Client: A tyrosine at the start of a target strand sits at the heart of this site, on an IS200/IS605 family transposase. The binder is a 79-residue minibinder.

Target: MKDTNRLTYGRTSVYNLNYHLIWGTKYRHKVLTGHVEEIFKRLVNEIADQYGFEIAHLEIGKDDHVHLLVSAPPKLSVTNIVRWLKGITAFQLFRQCPELQTHDWQQKDRHLWSPGYYVESIGAVNEQAVAKYIDDQRKREK

Starting binder: DPAEEARERRAFLERIAVAIEAALAVAARKNGVDYRVRQRIRENSIDVRTSARFSDKDDKAQNFLDDFYRELLRRLAEL

This is the structural model for those sequences.
């Protein structure tokens, strides 16, 4: 098999990246419970399947924020992953969960999610993987 | 000699940790990112945790990660 992703594979071998993504609801409305929470979790898994990344862990805190641990291939940008997750879930939850209308989202600006997000990157760098990477680089220079 | 091998491995891991810090600093400065980092050197590896906050409206998160990874690999190849 031609390894067109040799550098990417090497990067994966040297430094493992798992993204812990954290964001919250607009105005900290405590809406991520019950039916809304059920549909939100379903949508997240559907989006991950559609775009080709994995949900390693999903947790909702205080009904108003999301903690999501994601594993994704290097070709998928973390920026796009967040845009798909926040954008699609906001659209679908407002469509599928009429109970959201009992909260004030302000007439001019109906956004489910607060702007911005945190990224925590958790990785391990293995000594033998780095040594192998260095050896592989030296072979290419010959 | 197992003790000498462990010492040499630890020294190598320490050089890797320096490369990680340097690569993060370059990527953060280039992209205007305020970040926090913690490293824990283990027997055969380094655990690395970084954190930063990003806007929904730009590609800073991806640009930061791309620049970090690129700079890290460049520095590791020079060890």
């Amino acid at each position: 098999m031609k390894d067109t992703n040799r550098l990417t594979y090497g990067r994966t071998s040297v430094y493992n990246l798992n993204y812990h993504l954290i964001w919250g609801t607009k105005y900290r409305h405590k809406v991520l419970t019950g039916h809304v929470e059920e549909i939100f979790k379903r949508l997240v898994n559907e989006i991950a399947d559609q775009y080709g990344f994995e949900i390693a862990h999903l947790e909702i805190g205080k009904d108003d924020h999301v903690h999501l641990l994601v594993s994704a291939p290097p070709k998928l940008s973390v920026t796009n992953i967040v845009r798909w997750l926040k954008g699609i879930t906001a659209f679908q939850l407002f469509r599928q969960c009429p109970e959201l209308q009992t909260h004030d989202w302000q007439q001019k600006d109906r956004h489910l999610w607060s702007p911005g997000y945190y990224v925590e990157s958790i990785g391990a760098v293995n000594e033998q993987a780095v040594a192998k990477y260095i050896d592989d680089q030296r072979k290419r220079e010959k | 000699d197992p003790a000498e091998e462990a010492r040499e491995r630890r020294a190598f891991l320490e050089r890797i940790a320096v490369a990680i810090e340097a690569a993060l600093a370059v990527a953060a400065r280039k992209n205007g990112v305020d970040y926090r980092v913690r490293q824990r050197i283990r027997e055969n590896s380094i655990d690395v945790r970084t954190s930063a906050r990003f806007s929904d409206k730009d590609d800073k998160a991806q640009n930061f990660l791309d620049d970090f990874y690129r700079e890290l690999l460049r520095r590791l190849a020079e060890l």

Consultant: That is target Tyr117. The binder's second strand pairs with the target's from there to Val125, with two binder helices alongside. Every structure here is modelled, and every verdict on binding is a prediction, not a measurement. Each step edits the baseline, the best design so far, and only improvements carry forward.

Client: Does leucine 65 to phenylalanine make the binder less effective?

Consultant: No, it is predicted to be equally effective. This second-helix residue keeps target Tyr19 and trades Val78 for Val119 and Ser121, apparently an even exchange.

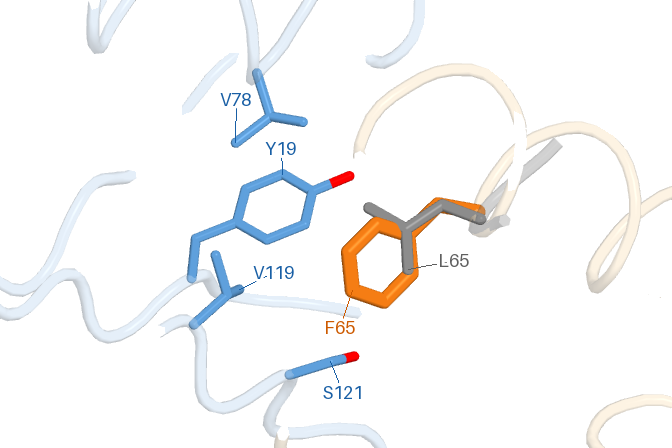
Leucine 65 to phenylalanine, with the old side chain gray, the new one orange, and target Tyr19, Val78, Val119 and Ser121 blue. These views use one predicted model apiece and draw its polar contacts as dashes; only those that persist from model to model count as bonds in the text.

Client: Threonine 50 to proline, with leucines 73 and 76 to phenylalanine: stronger or weaker?

Consultant: Much weaker, by prediction. Thr50 makes a backbone hydrogen bond to target Ser121, and both leucines rest against target Tyr133. The variant cannot be placed reliably. Proline lacks an amide hydrogen and may disrupt the strand, though no edit is isolated.

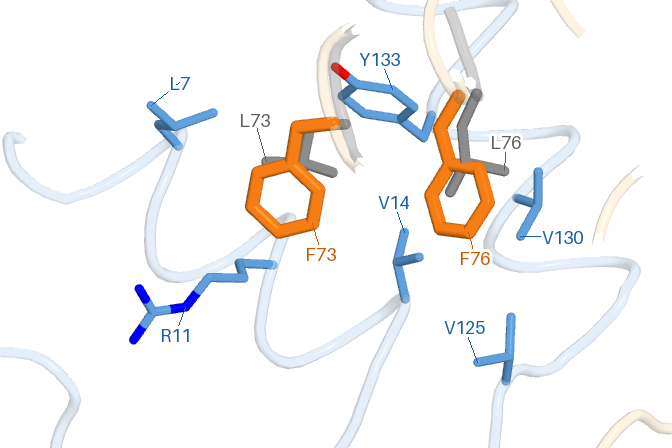
Leucines 73 and 76 to phenylalanine, overlaid on the earlier pose near target Val14, Val130 and Tyr133.

Client: Is binding preserved with serine 45 to glutamate, arginine 49 to leucine and leucine 76 to isoleucine?

Consultant: No, predicted binding falls sharply, leaving no dependable pose. Strand residues Ser45 and Arg49 lie near target Glu127 and Glu120 respectively, so a more negative strand may be repelled. Isoleucine also suits a helix less well than leucine.

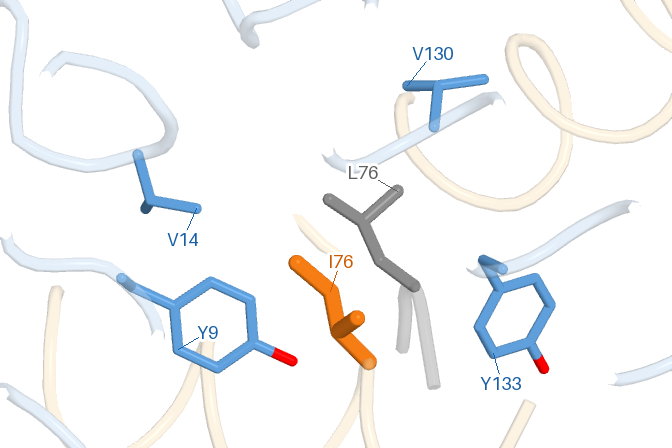
Leucine 76 to isoleucine, with target Tyr9, Val14, Val130 and Tyr133.

Client: How would you characterise threonine 50 to isoleucine?

Consultant: Favourable: predicted binding improves, and this becomes the baseline. Both residues make the same backbone bond to target Ser121, so the contacts don't explain it. Plausibly, isoleucine keeps the beta-branching that strands favor while shedding a hydroxyl that is costly to bury.

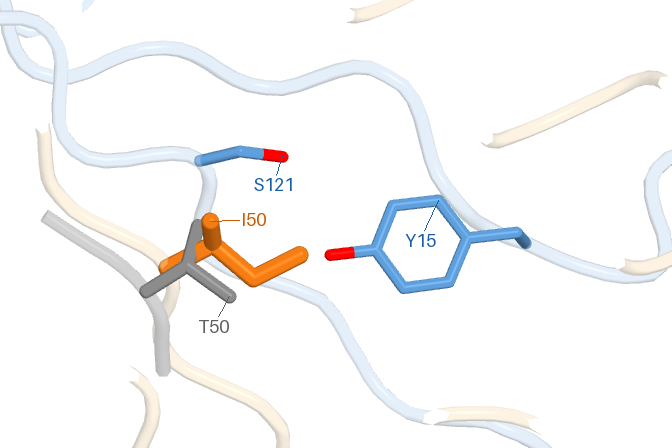
Threonine 50 to isoleucine, with target Tyr15 and Ser121.

Client: Does alanine 52 to asparagine make binding less effective?

Consultant: Yes, far less in the model. The backbone bond to target Val119 survives, but the binder's first helix loses contacts with target Glu127 and Ala131. A larger, polar side chain may fit poorly here and shift the binder.

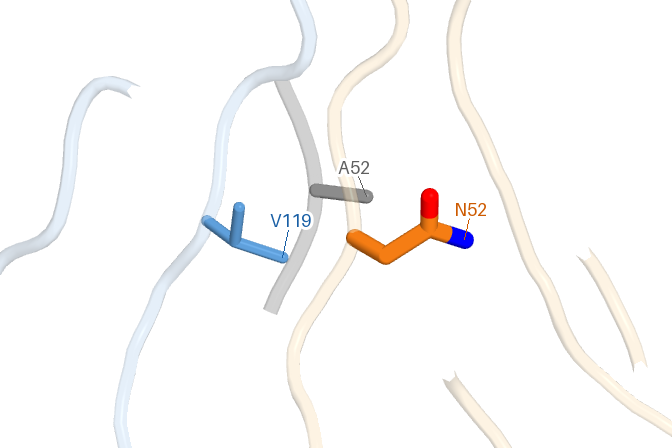
Alanine 52 to asparagine, with target Val119.

Client: Stronger or weaker with asparagine 44 to serine?

Consultant: Neither; the prediction is about equal. This loop residue bonds to target Glu127 through its backbone, which serine does too.

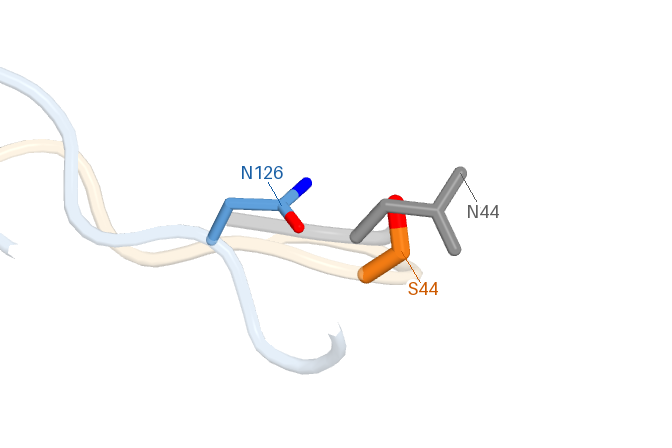
Asparagine 44 to serine, with target Asn126.

Client: Is binding preserved with isoleucine 50 to arginine?

Consultant: No, it is predicted to drop greatly. Where isoleucine pairs with target Ser121, arginine yields no trustworthy arrangement. A long, charged side chain probably suits this spot badly.

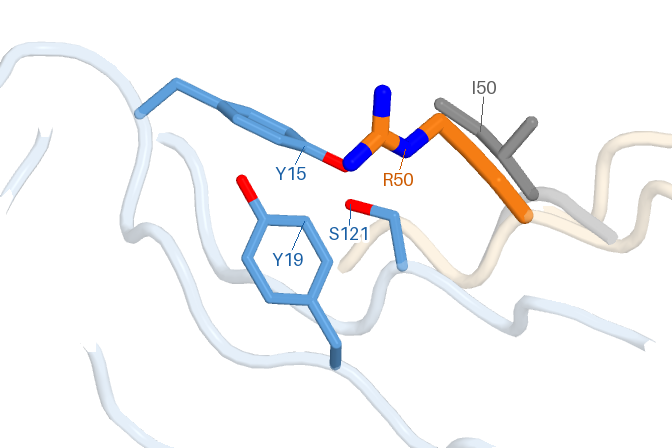
Isoleucine 50 to arginine, overlaid on the earlier pose near target Tyr15, Tyr19 and Ser121.

Client: What is the effect of phenylalanine 12 to leucine, alanine 52 to glycine and arginine 53 to glutamate?

Consultant: Favourable: modelled binding improves, and all three join the baseline. In the first helix, Leu12 keeps target Glu127 but gives up Val130, Ala131 and Ile134. Gly52 still pairs with target Val119. Glu53 stays against target Tyr118, without arginine's bond to Pro115. Elsewhere, binder Arg49 gains a salt bridge to target Glu120, and binder Ser51 meets target Tyr118. The strand may seat better, but no single edit can take the credit.

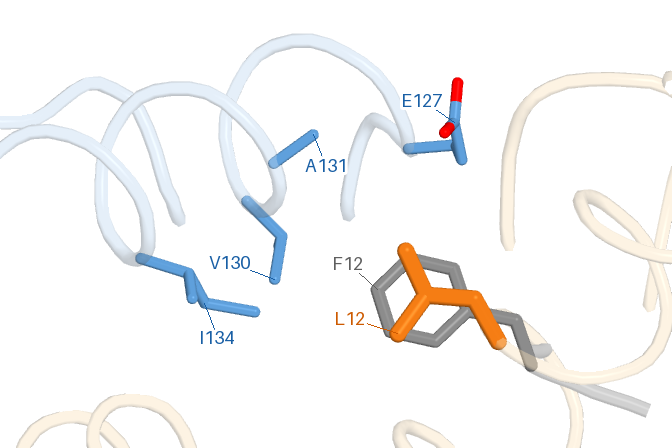
Phenylalanine 12 to leucine, with target Glu127, Val130, Ala131 and Ile134.

Client: On this baseline, does asparagine 44 to serine make binding less effective?

Consultant: No, it is again predicted to be equally effective, with the backbone bond to target Glu127 intact. Asn44 stays.

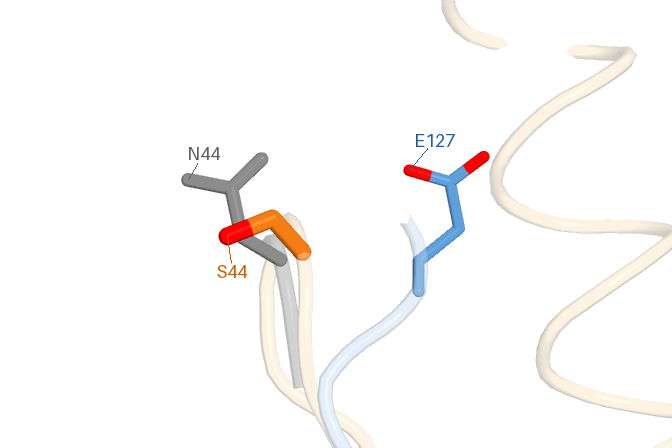
Asparagine 44 to serine, with target Glu127.

Client: Aspartate 56 to glutamate, alanine 61 to tyrosine and tyrosine 69 to tryptophan: stronger or weaker?

Consultant: Weaker, as computed. Loop residue Glu56 keeps the salt bridge to target Lys86. In the second helix, Tyr61 reaches target Val78, Val119 and Ser121, where alanine makes little contact, while Trp69 swaps target Tyr9 and Tyr15 for Leu7 and Val14. Losing that aromatic packing may outweigh the additions.

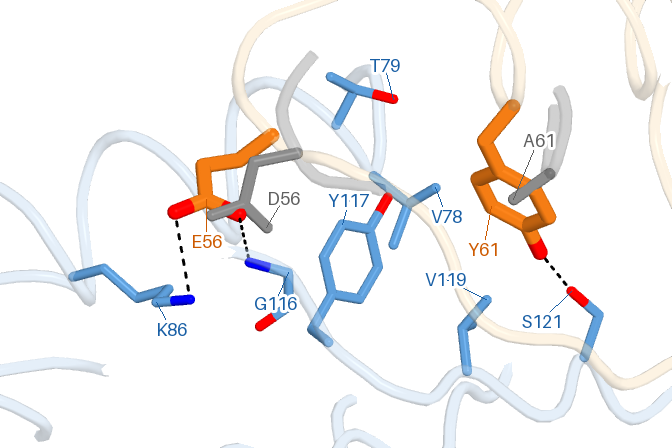
Aspartate 56 to glutamate and alanine 61 to tyrosine, with target Val78, Lys86, Tyr117, Val119 and Ser121.

Client: Does binding hold with isoleucine 50 to leucine, serine 55 to methionine and leucine 65 to isoleucine?

Consultant: No, predicted binding is much reduced. Leu50 bonds to target Glu120 instead of Ser121, suggesting that the strand pairing slips. Met55 adds packing against target Tyr117 and Val119, and position 65 remains marginal. Losing beta-branching at 50 is one possible cause.

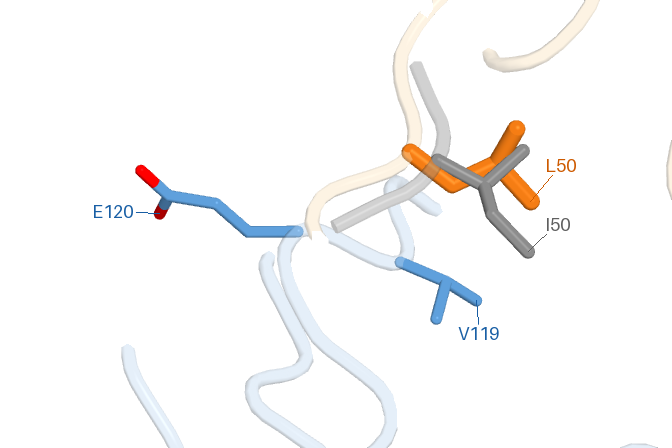
Isoleucine 50 to leucine, with the old binder overlaid on the new pose near target Val119 and Glu120.

Client: Characterise leucine 13 to phenylalanine, aspartate 47 to glutamate and leucine 76 to phenylalanine.

Consultant: Very unfavourable: predicted binding suffers badly, and the pose is uncertain. In the baseline, Leu13 meets target Glu127, Asp47 only grazes the target strand, and Leu76 lies against target Val130 and Tyr133. The rings may crowd those helix contacts.

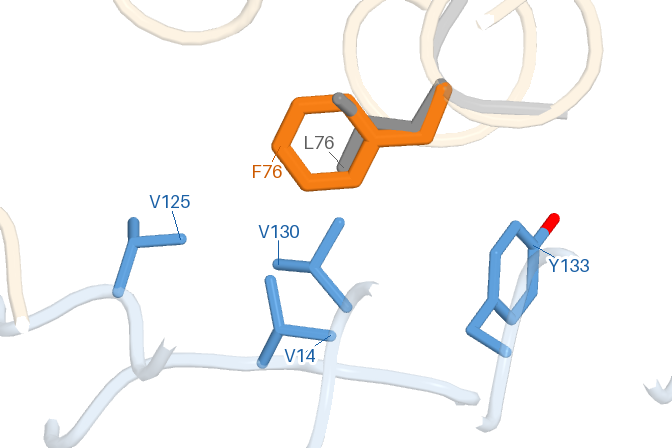
Leucine 76 to phenylalanine, with target Val14, Val125, Val130 and Tyr133.

Client: Do isoleucine 20 to leucine, glutamate 53 to arginine and phenylalanine 54 to histidine make binding less effective?

Consultant: Yes, far less, by prediction. Leu20 gains packing with target Val125, but Arg53 only brushes target Tyr118, and His54 keeps target Tyr117 while losing Val119. The more polar ring may cover that hydrophobic patch poorly, though its effect isn't isolated.

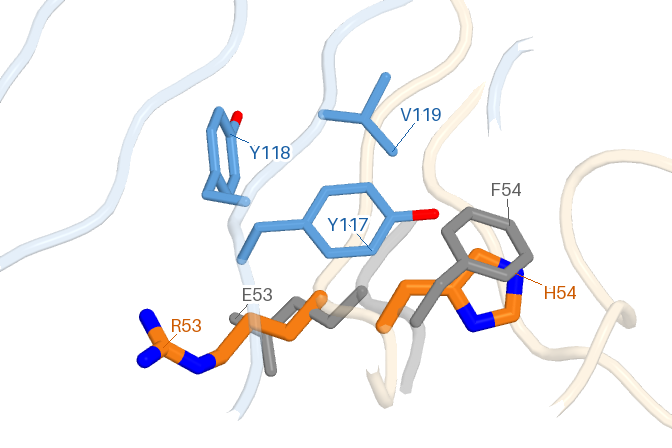
Phenylalanine 54 to histidine and glutamate 53 to arginine, with target Tyr117, Tyr118 and Val119.

Client: Glycine 52 to asparagine: stronger or weaker?

Consultant: Much weaker in the model. Pairing with target Val119 persists, but binder Ser51 loses its packing against target Glu120. Asparagine fares badly against both alanine and glycine, which suggests limited room.

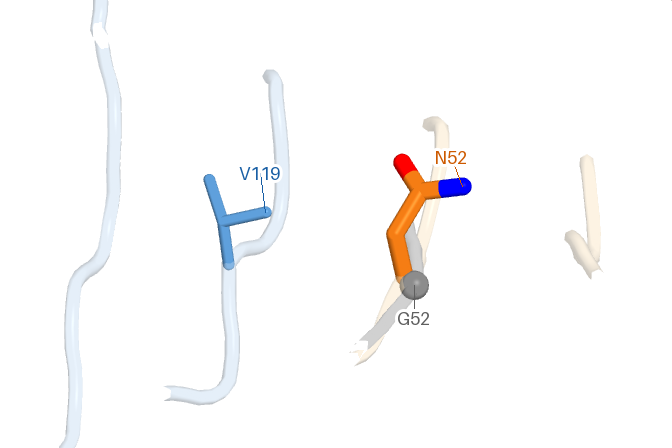
Glycine 52 to asparagine, with target Val119.

Client: Is binding preserved with isoleucine 46 to tryptophan, glutamate 53 to methionine and serine 55 to methionine?

Consultant: No, it is expected to fall steeply. Trp46 keeps its backbone bond and adds packing against target Val125 and Glu127. Met53 adds target Tyr117, and Met55 reaches target Pro115. Binder Leu12 loses target Glu127, so the bulky ring may displace the first helix, but the contacts don't settle it.

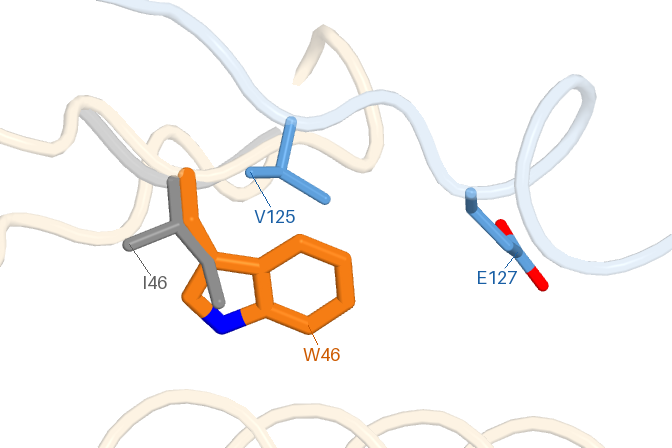
Isoleucine 46 to tryptophan, with target Val125 and Glu127.

Client: What is the effect of isoleucine 16 to tryptophan, glycine 52 to leucine and tyrosine 69 to isoleucine?

Consultant: Strongly unfavourable for predicted binding. Trp16 extends beyond target Val130 to Val125 and Tyr133, and Leu52 presses on target Val119. Ile69 loses target Tyr9, while binder Leu12 and Leu13 leave target Glu127. Bulk at 16 or 52 may prop the surfaces apart.

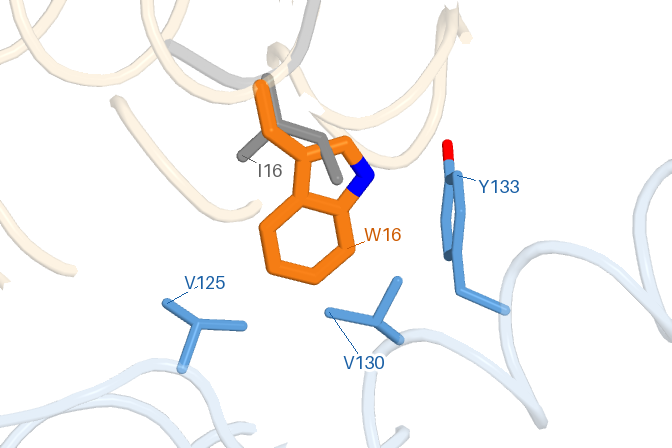
Isoleucine 16 to tryptophan, with the old binder overlaid on the new pose near target Val125, Val130 and Tyr133.

Client: Which design comes out best?

Consultant: The one carrying threonine 50 to isoleucine, phenylalanine 12 to leucine, alanine 52 to glycine and arginine 53 to glutamate. It is predicted to bind far better than the start, with a confidently modelled interface.

Final binder: DPAEEARERRALLERIAVAIEAALAVAARKNGVDYRVRQRIRENSIDVRISGEFSDKDDKAQNFLDDFYRELLRRLAEL

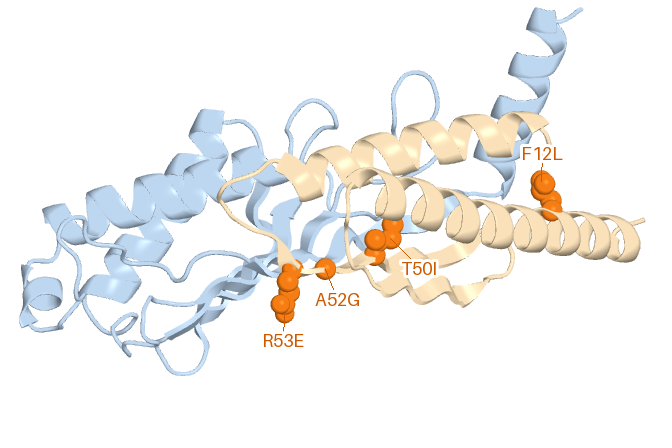
The final complex, with the target pale blue, the binder pale orange and the changed side chains as orange spheres.

Client: What does this target want from a binder?

Consultant: The predictions favor unbroken backbone pairing from binder positions 44, 46, 48, 50, 52 and 54 to the target stretch between Glu127 and Tyr117. They favor nonpolar, beta-branched isoleucine at 50 and a tiny residue at 52, while 44 accepts asparagine or serine.

Around that strand, the best model holds Phe54 against target Tyr117 and Val119, Tyr69 against target Tyr9 and Tyr15, and aliphatic residues at 16, 73 and 76 against target Val130 or Tyr133. Binder Arg49, Asp56 and Asp59 complement the charges of target Glu120, Lys86 and Arg83 respectively.

The clearest things to avoid are arginine at 50 and asparagine at 52. Proline or leucine at 50, histidine at 54 and large rings at 16, 46 or 76 are also suspect, though they appear only in combined edits. Overall, the predictions favor a well-seated strand over extra contacts from bigger side chains.